The target is a glycosyltransferase from Bacillota, possibly a single domain of the enzyme.

Target sequence: MSEPIRVLQIVTTMNRGGLETMLMNYYRNIDRSKIQFDFLEHRSEESDYDQEIMSLGGKIYRISTLNPFSFTYRKELKQFFKNHPEYKIVHCHLDCMSSIPLSYAKKAGIKVRIAHSHNSNQDKNLKYLLKLFYKRK

Starting antibody Fv, numbered sequentially along each chain: VH: QVQLQESGPGLVKPSETLSLTCAVSGYSIEDDGFWGWIRQPPGKGLEWIGSIFSVEPISYNPSLKSRVTISVDTSKNQFSLKLSSVTAADTAVYYCAGDYPDDETPGNWGQGTLVTVSS VL: QSVLTQPPSVSAAPGQKVTISCSGSSSNIGSFTVSWYQQLPGTAPKKLIYDSNKRPSGIPDRFSGSKSGTSATLGITGLQTGDEADYYCGTHGLDGSEVFGGGTKLEIK

Backbone model:
Amino acid sequence: MSEPIRVLQIVTTMNRGGLETMLMNYYRNIDRSKIQFDFLEHRSEESDYDQEIMSLGGKIYRISTLNPFSFTYRKELKQFFKNHPEYKIVHCHLDCMSSIPLSYAKKAGIKVRIAHSHNSNQDKNLKYLLKLFYKRK
Amino acid sequence: QVQLQESGPGLVKPSETLSLTCAVSGYSIEDDGFWGWIRQPPGKGLEWIGSIFSVEPISYNPSLKSRVTISVDTSKNQFSLKLSSVTAADTAVYYCAGDYPDDETPGNWGQGTLVTVSS
Amino acid sequence: QSVLTQPPSVSAAPGQKVTISCSGSSSNIGSFTVSWYQQLPGTAPKKLIYDSNKRPSGIPDRFSGSKSGTSATLGITGLQTGDEADYYCGTHGLDGSEVFGGGTKLEIK
Repeated sequence: MSEPIRVLQIVTTMNRGGLETMLMNYYRNIDRSKIQFDFLEHRSEESDYDQEIMSLGGKIYRISTLNPFSFTYRKELKQFFKNHPEYKIVHCHLDCMSSIPLSYAKKAGIKVRIAHSHNSNQDKNLKYLLKLFYKRK
Repeated sequence: QVQLQESGPGLVKPSETLSLTCAVSGYSIEDDGFWGWIRQPPGKGLEWIGSIFSVEPISYNPSLKSRVTISVDTSKNQFSLKLSSVTAADTAVYYCAGDYPDDETPGNWGQGTLVTVSS
Repeated sequence: QSVLTQPPSVSAAPGQKVTISCSGSSSNIGSFTVSWYQQLPGTAPKKLIYDSNKRPSGIPDRFSGSKSGTSATLGITGLQTGDEADYYCGTHGLDGSEVFGGGTKLEIK
């Protein structure tokens, strides 16, 4: 029996919103013995979905408020990926700001790096990514 | 420590291409950081030209964008500026600069090089 | 015209304090952190403040930075004759551009 593939979800928060609710619907219904979601959040206060995420076995990490040009933010991102070599797959939901975290993921050797935008195709894109994860196993 | 040094011709004829190189020592431009070109006409303020993040261009000054190319040579740890179709208005001190997440110092500038555009 | 507005000059006596303002908009200072640079005569700019209020190693604590709304402020206390320089604020815009203030000449009298 293999351990689940852990997918890092990079988000601003996990408060009630369209993307966050769609992501939670998938997370509730996937086989978490095969695929697990962990979350990197950009705010210090607890988000609406945080307790449910933890009850489903997800880990939550927090860093400074999103500012891709901030020295402190970039230093924290660099250190985060250094400390977490376990992630093979990163899914970033920061729209136009996704390029900076994904560049640090690339430098850390993470090969599957996905940027997601807020649009009507978000649900279809997530299903596609999950199919790729299963195929790679 | 990280050091940046500009090099290139100090005199360029009008309508030709200004070409400068920034050599970076003590930090790999491939790793991370913002690397950029800034200029300062004599007696005037600072004007940003363009930046890269790691090895990818991220933005150019809109007023210069049609004439500017910034490129990277990772094997030499250098990045370069080309500014085409120059006029006397492009006469300035040109600086390269880095903004990288180092525990000690968060960024550095080169010493600058004067480029004069004259016949 | 500079995107960020700074006073053209400020002056004070040795030992006194000054502040230098930097005014922008919601799309730059209001959204991103501010840096401050010191340019001594005939030299390259040197970063004094990053992330709006932090000092690089080697910068004395008599230099301070703050940001509120769409404005930023550089504070300098215990003024010394060696502080006579041009001071620039800088930040980013939403398009990833860097923008600078027009510079402020500090005169020590």

All structures and effects on binding described here are computed predictions, not measurements.

## Mutant 1: heavy-chain p.Asp32Met

The starting Fv is the first template. Its heavy-chain Asp32, in CDR-H1, forms a salt bridge with target Lys78 and rests against that residue and Tyr104. With p.Asp32Met, the antibody is predicted to bind the target less strongly.

The mutant has no reliable modelled pose. Methionine cannot pair with a positive charge, so the missing carboxylate is a likely cause. The template is unchanged.

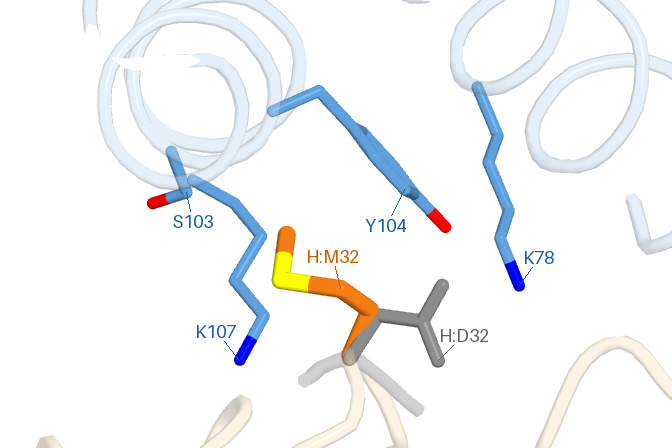
Heavy-chain p.Asp32Met near target Lys78, Ser103, Tyr104 and Lys107, with the old side chain gray, the new one orange and target residues blue. Dashes in these pictures mark polar contacts in a single prediction; only those that persist from model to model count as bonds in the text.

## Mutant 2: heavy-chain p.Asp32Ser and p.Asp102Ala

Here p.Asp32Ser replaces the same partner of target Lys78, while p.Asp102Ala replaces a CDR-H3 residue that only grazes target Phe71. Predicted binding strength for this mutant is far lower than for the template.

Again no dependable pose emerges. Removing two negative charges near a basic target helix may be costly, but the two contributions cannot be separated. Neither mutation is kept.

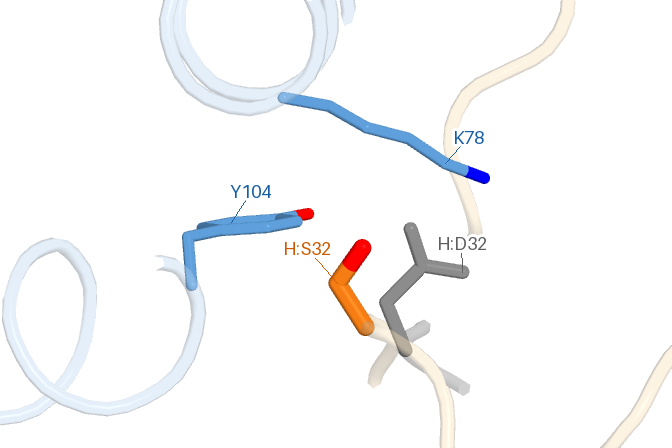
Heavy-chain p.Asp32Ser, overlaid on the template pose, beside target Lys78 and Tyr104.

## Mutant 3: heavy-chain p.Pro101Asp

Heavy-chain Pro101, in CDR-H3, lies against target Phe71 and Lys75. The computed effect of p.Pro101Asp on binding, judged against the template, is a reduction.

The mutant's placement is uncertain. Although a lysine is close, the position may need nonpolar contact with the aromatic ring and the lysine's hydrocarbon stem, which aspartate supplies poorly. Proline stays.

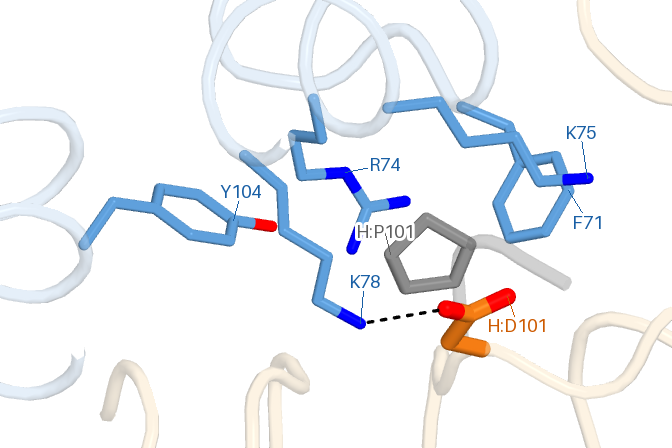
Heavy-chain p.Pro101Asp with target Phe71, Arg74, Lys75, Lys78 and Tyr104.

## Mutant 4: light-chain p.Gly96Ala

The mutation p.Gly96Ala adds a methyl group in CDR-L3, where glycine makes only marginal contact with target Phe69. The predicted outcome is essentially no change in affinity.

Alanine packs against target Phe69. Elsewhere, heavy-chain Asp32 gains hydrogen bonds to target Arg74 and Tyr104, while target Lys78 loses its packing with Asp32 and its hydrogen bond with heavy-chain Tyr27. One methyl probably buries too little surface to matter. The template stands.

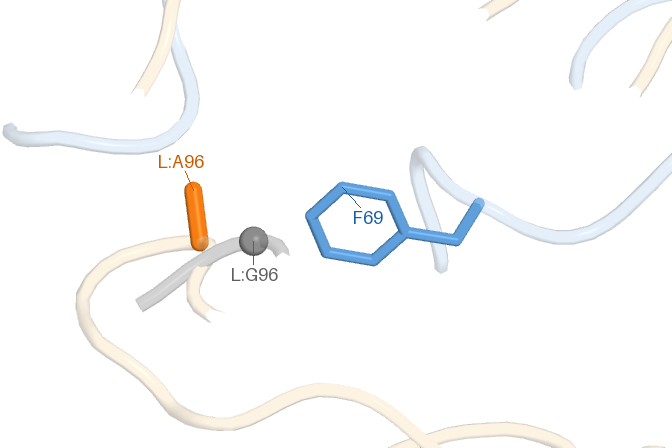
Light-chain p.Gly96Ala beside target Phe69.

## Mutant 5: heavy-chain p.Pro101Gln

This mutation puts a neutral amide in place of the proline that contacts target Phe71 and Lys75. Compared with the template, p.Pro101Gln is predicted to reduce affinity.

No convincing pose is obtained. Since glutamine shares aspartate's result, negative charge alone is an unlikely explanation, and a polar group may simply suit this spot poorly. The mutation is dropped.

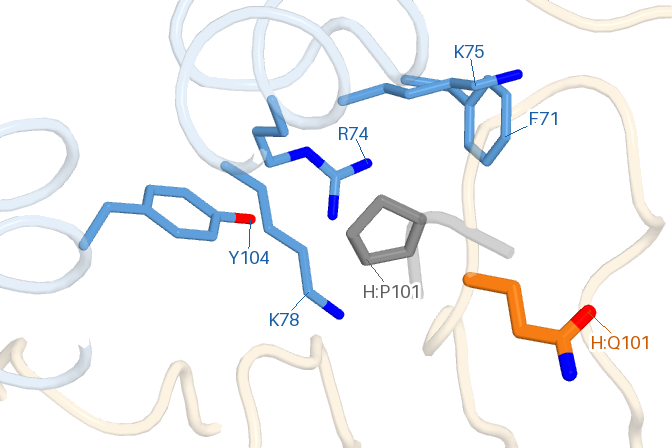
Heavy-chain p.Pro101Gln, overlaid on the template pose, with target Phe71, Arg74, Lys75, Lys78 and Tyr104.

## Mutant 6: light-chain p.Thr33Val

Light-chain Thr33, in CDR-L1, brushes target Asn67 and Ser70. If it is changed by p.Thr33Val, the antibody is expected to bind more strongly.

Valine packs against target Phe69 and Ser70. It keeps threonine's shape but swaps the hydroxyl for a methyl, which probably fits this loop surface better. Heavy-chain Asp31 also gains a salt bridge to target Lys78, and Asp32 a hydrogen bond to target Tyr104, while Lys78 loses its heavy-chain Tyr27 hydrogen bond and Asp32 packing. This mutant becomes the template.

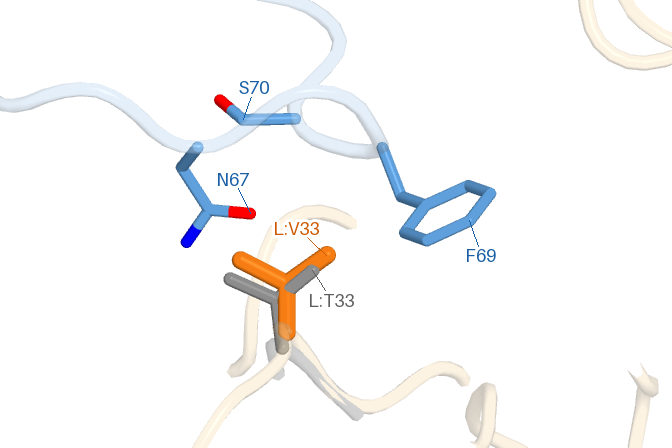
Light-chain p.Thr33Val with target Asn67, Phe69 and Ser70, the previous binder overlaid on the new pose.

## Mutant 7: heavy-chain p.Phe53Pro and p.Pro106Asp

Heavy-chain Phe53, in CDR-H2, covers target Ile100 and Ser103, and heavy-chain Pro106, in CDR-H3, meets target Phe71. Modelled binding strength with p.Phe53Pro and p.Pro106Asp is lower than for the template.

Neither new residue holds a consistent contact, and the pose shifts. Heavy-chain Val55 now reaches target Ser103, but polar links to target Lys78, Tyr104 and Lys107 disappear. Lost nonpolar packing at either site could be responsible, as could altered loop shape. The pair is discarded.

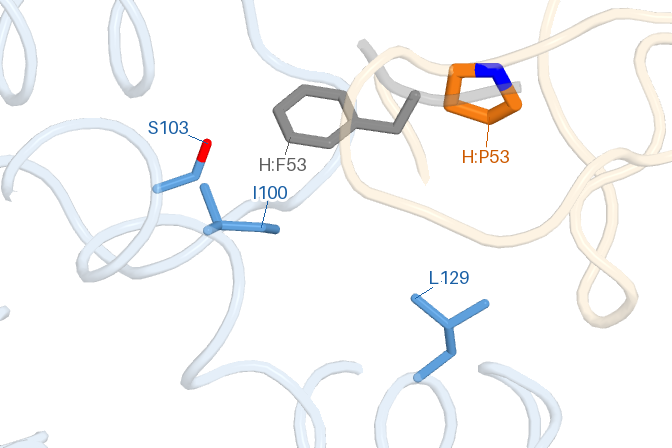
Heavy-chain p.Phe53Pro with target Ile100, Ser103 and Leu129.

## Mutant 8: heavy-chain p.Asp103Thr and light-chain p.His92Val

Heavy-chain Asp103, in CDR-H3, scarcely reaches target Phe71 in the template, whereas light-chain His92, in CDR-L3, packs against target Phe69. The predicted effect of p.Asp103Thr with p.His92Val is a large reduction in binding.

The complex cannot be modelled with confidence. Valine may be unable to replace the histidine ring against Phe69, although this pair does not isolate that effect. The template is retained.

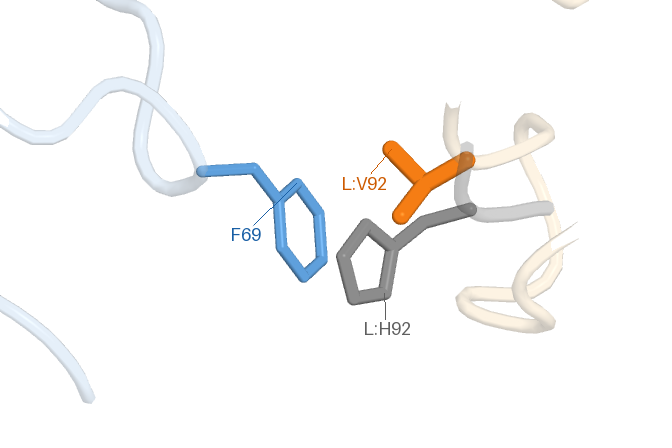
Light-chain p.His92Val beside target Phe69.

## Mutant 9: light-chain p.Asp51Asn

The mutation p.Asp51Asn falls in CDR-L2. The aspartate packs against target Ser70 and Phe71 and hydrogen-bonds to Ser70, Thr72 and the backbone of Phe71 and Thr72. The predicted outcome is a large loss of affinity.

No trustworthy pose remains. These target residues lie at the start of a helix, where exposed backbone NH groups favor a negatively charged acceptor. Asparagine is similar in size, but it lacks the charge and turns one acceptor into a donor, probably disrupting this cap. Aspartate is retained.

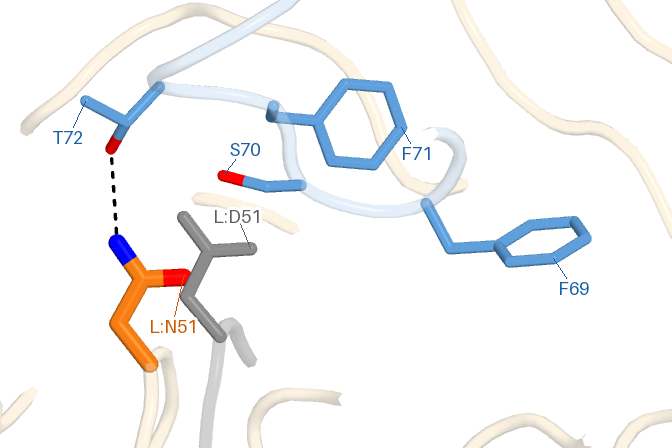
Light-chain p.Asp51Asn with target Phe69, Ser70, Phe71 and Thr72.

## Mutant 10: light-chain p.Leu94Asn

Light-chain Leu94, in CDR-L3, makes glancing contact with target Leu126. Compared with the template, p.Leu94Asn is predicted to preserve affinity.

Asparagine has an equally faint contact, now with target Cys96. The position appears too peripheral for this change in polarity to matter. The mutation is not carried forward.

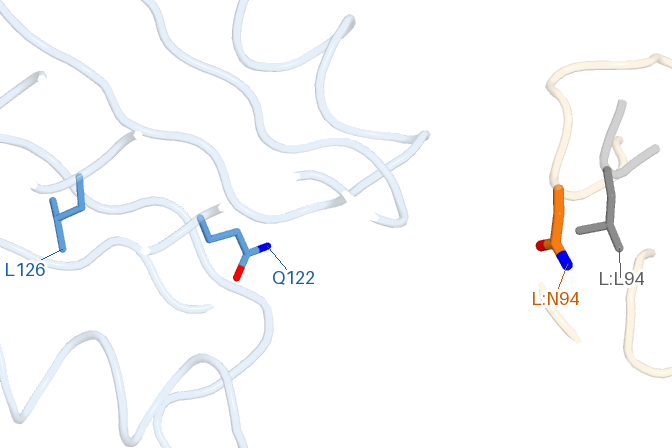
Light-chain p.Leu94Asn with target Gln122 and Leu126.

## Mutant 11: heavy-chain p.Asp103Met

This mutation changes only the CDR-H3 aspartate that skims target Phe71. With p.Asp103Met, the antibody is expected to bind about as strongly as the template.

Methionine finds no stable partner. Heavy-chain Asp32 regains packing with target Lys78, and light-chain Val33 loses it with target Phe69. The charge at heavy-chain position 103 seems dispensable, which points toward light-chain p.His92Val in mutant 8 without excluding an effect of threonine. The template stays the same.

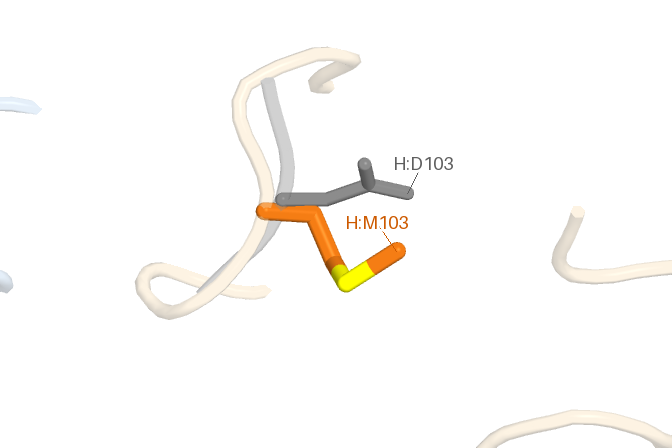
Heavy-chain p.Asp103Met, with no target residue near enough to be drawn.

## Mutant 12: heavy-chain p.Ser54Asn and p.Pro101Leu

Heavy-chain Ser54, in CDR-H2, hydrogen-bonds to target Lys107, and heavy-chain Pro101 sits against target Phe71 and Lys75. Predicted binding strength with p.Ser54Asn and p.Pro101Leu is higher than for the template.

Asn54 hydrogen-bonds to target Ser103 instead. Leu101 keeps proline's contacts and extends to target Arg74, Lys78 and Tyr104. Heavy-chain Asp32 moves its salt bridge from target Lys78 to Arg74, and light-chain Val33 loses its packing with target Phe69.

Leucine plausibly fills a surface of aromatic rings and basic side-chain stems that aspartate and glutamine suit poorly, though the gain cannot be assigned to either mutation alone. Both enter the template.

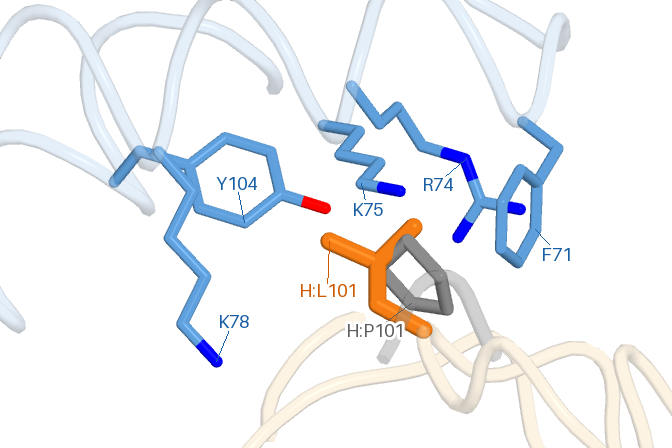
Heavy-chain p.Pro101Leu with target Phe71, Arg74, Lys75, Lys78 and Tyr104.

## Mutant 13: heavy-chain p.Phe34Tyr and p.Pro106Asn

Heavy-chain Phe34, in CDR-H1, packs against target Phe69 and Arg74, and heavy-chain Pro106 against target Phe71. The computed effect of p.Phe34Tyr with p.Pro106Asn is a reduction in binding.

Both new residues keep the same partners, so the contacts do not explain the result. Burying a polar group or losing proline's rigidity might contribute. Neither mutation is adopted.

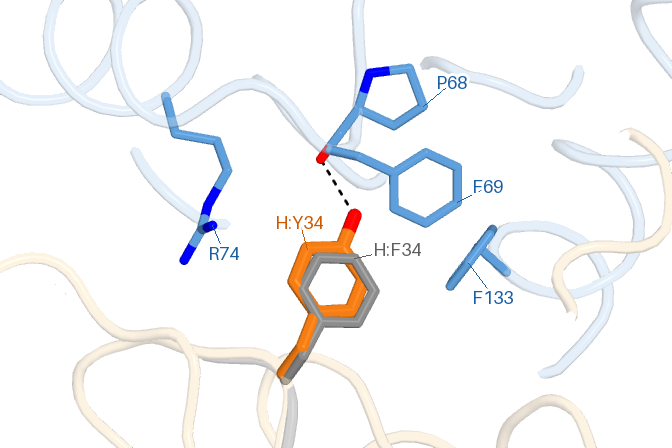
Heavy-chain p.Phe34Tyr with target Pro68, Phe69, Arg74 and Phe133, the template overlaid on the new pose.

## Mutant 14: heavy-chain p.Phe34Ser

The mutation p.Phe34Ser removes the ring that contacts target Phe69 and Arg74. The predicted outcome is a loss of affinity.

Serine only just reaches target Arg74. Heavy-chain Asp32 loses its salt bridge to that arginine, and heavy-chain Leu101 its contact with target Tyr104, although light-chain Phe32 gains packing with target Met97. The phenylalanine ring probably both fills space and supports neighboring contacts. It remains in the template.

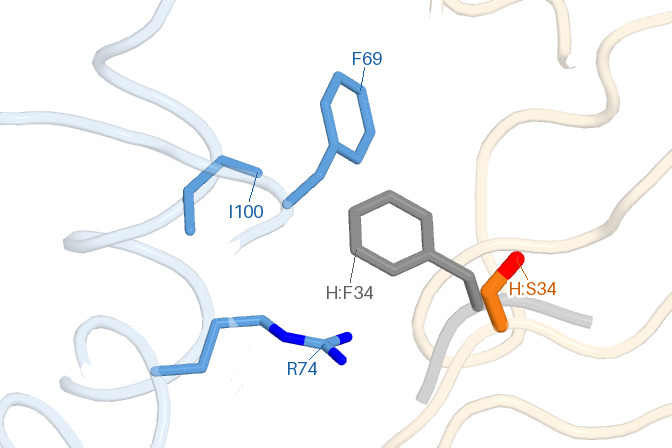
Heavy-chain p.Phe34Ser with target Phe69, Arg74 and Ile100.

## Mutant 15: light-chain p.Val33Tyr and p.Tyr50Phe

Light-chain Val33 rests on target Ser70, and the light-chain framework residue Tyr50 on target Phe71. Compared with the template, p.Val33Tyr with p.Tyr50Phe is predicted to reduce affinity sharply.

The mutant yields no credible pose. Tyrosine may be too bulky for a site that accepts threonine and valine, but loss of the Tyr50 hydroxyl could also matter. The template is unchanged.

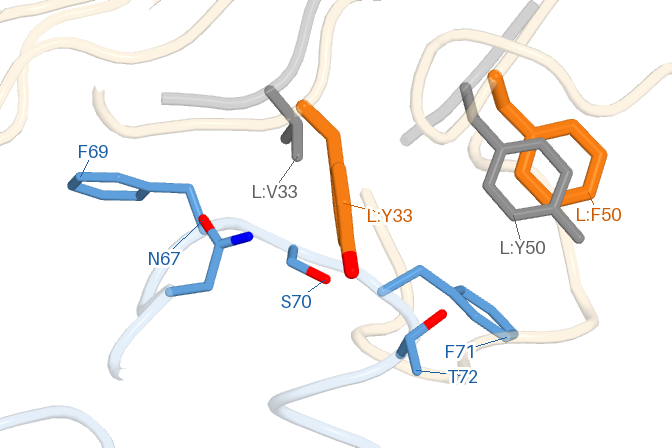
Light-chain p.Val33Tyr and p.Tyr50Phe, overlaid on the template pose, with target Asn67, Phe69, Ser70, Phe71 and Thr72.

## Mutant 16: light-chain p.Gly96Phe

Light-chain Gly96 has only a fleeting contact with target Phe69. If it is changed by p.Gly96Phe, the antibody is predicted to bind more strongly.

Phenylalanine packs against target Phe69, Cys96, Met97 and Ile100, while heavy-chain Asp99 loses a backbone hydrogen bond to target Arg74. The ring apparently spans a hydrophobic patch that alanine is too short to cover. This mutant becomes the template.

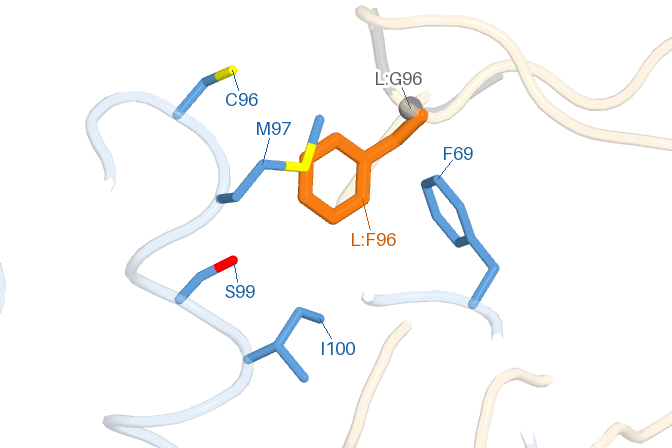
Light-chain p.Gly96Phe with target Phe69, Cys96, Met97, Ser99 and Ile100.

## Mutant 17: heavy-chain p.Glu30Asp

Heavy-chain Glu30, in CDR-H1, hydrogen-bonds through its backbone to target Lys107. Modelled binding strength with p.Glu30Asp is about level with the template.

Aspartate keeps the bond, presumably because a backbone contact depends little on side-chain length. Glutamate is retained.

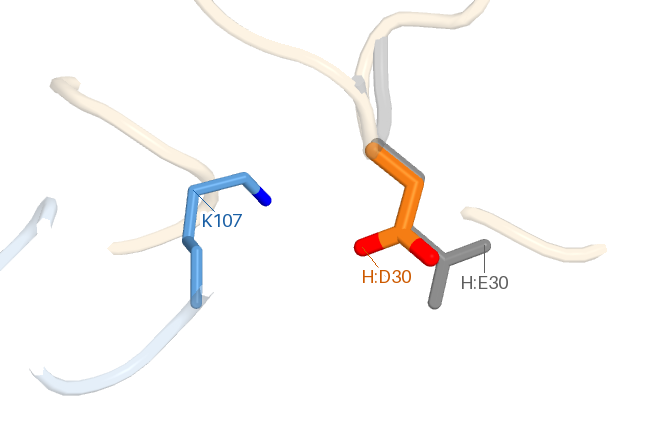
Heavy-chain p.Glu30Asp beside target Lys107, the template overlaid on the new pose.

## Resulting design and target preferences

The best design is mutant 16, which carries heavy-chain p.Ser54Asn and p.Pro101Leu with light-chain p.Thr33Val and p.Gly96Phe. It is predicted to bind far more strongly than the starting Fv, and its interface is modelled with moderate confidence.

Final sequence: VH: QVQLQESGPGLVKPSETLSLTCAVSGYSIEDDGFWGWIRQPPGKGLEWIGSIFNVEPISYNPSLKSRVTISVDTSKNQFSLKLSSVTAADTAVYYCAGDYLDDETPGNWGQGTLVTVSS VL: QSVLTQPPSVSAAPGQKVTISCSGSSSNIGSFVVSWYQQLPGTAPKKLIYDSNKRPSGIPDRFSGSKSGTSATLGITGLQTGDEADYYCGTHGLDFSEVFGGGTKLEIK

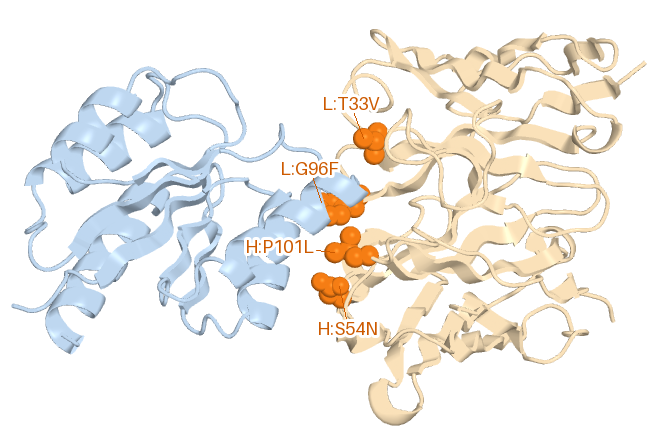
The whole final complex, with the target pale blue, the binder pale orange and side chains that differ from the start as orange spheres.

The predictions favor nonpolar coverage of two target patches. Around target Phe69, Met97 and Ile100, they favor phenylalanine at light-chain 96 and heavy-chain 34 and 53, with light-chain His92 and a compact valine at light-chain 33 alongside. Around target Phe71 and the stems of Arg74, Lys75 and Lys78, they favor leucine at heavy-chain 101, with heavy-chain Pro106 and light-chain Tyr50 also against Phe71. Support for heavy-chain 53 and 106, light-chain 50 and 92, and the leucine comes from paired mutations and is less direct.

They also favor precisely placed carboxylates: light-chain Asp51 at the helix start formed by target Ser70 to Thr72, and heavy-chain Asp32 beside target Arg74, Lys78 and Tyr104. Heavy-chain Asp99 pairs with target Arg74 and heavy-chain Asn54 hydrogen-bonds to target Ser103, though neither is tested alone.

Heavy-chain 30 and 103 and light-chain 94 tolerate the single substitutions tried. The predictions argue against neutralizing light-chain Asp51 or heavy-chain Asp32, placing polar side chains at heavy-chain 101, shrinking heavy-chain Phe34 and, more tentatively, adding bulk at light-chain 33.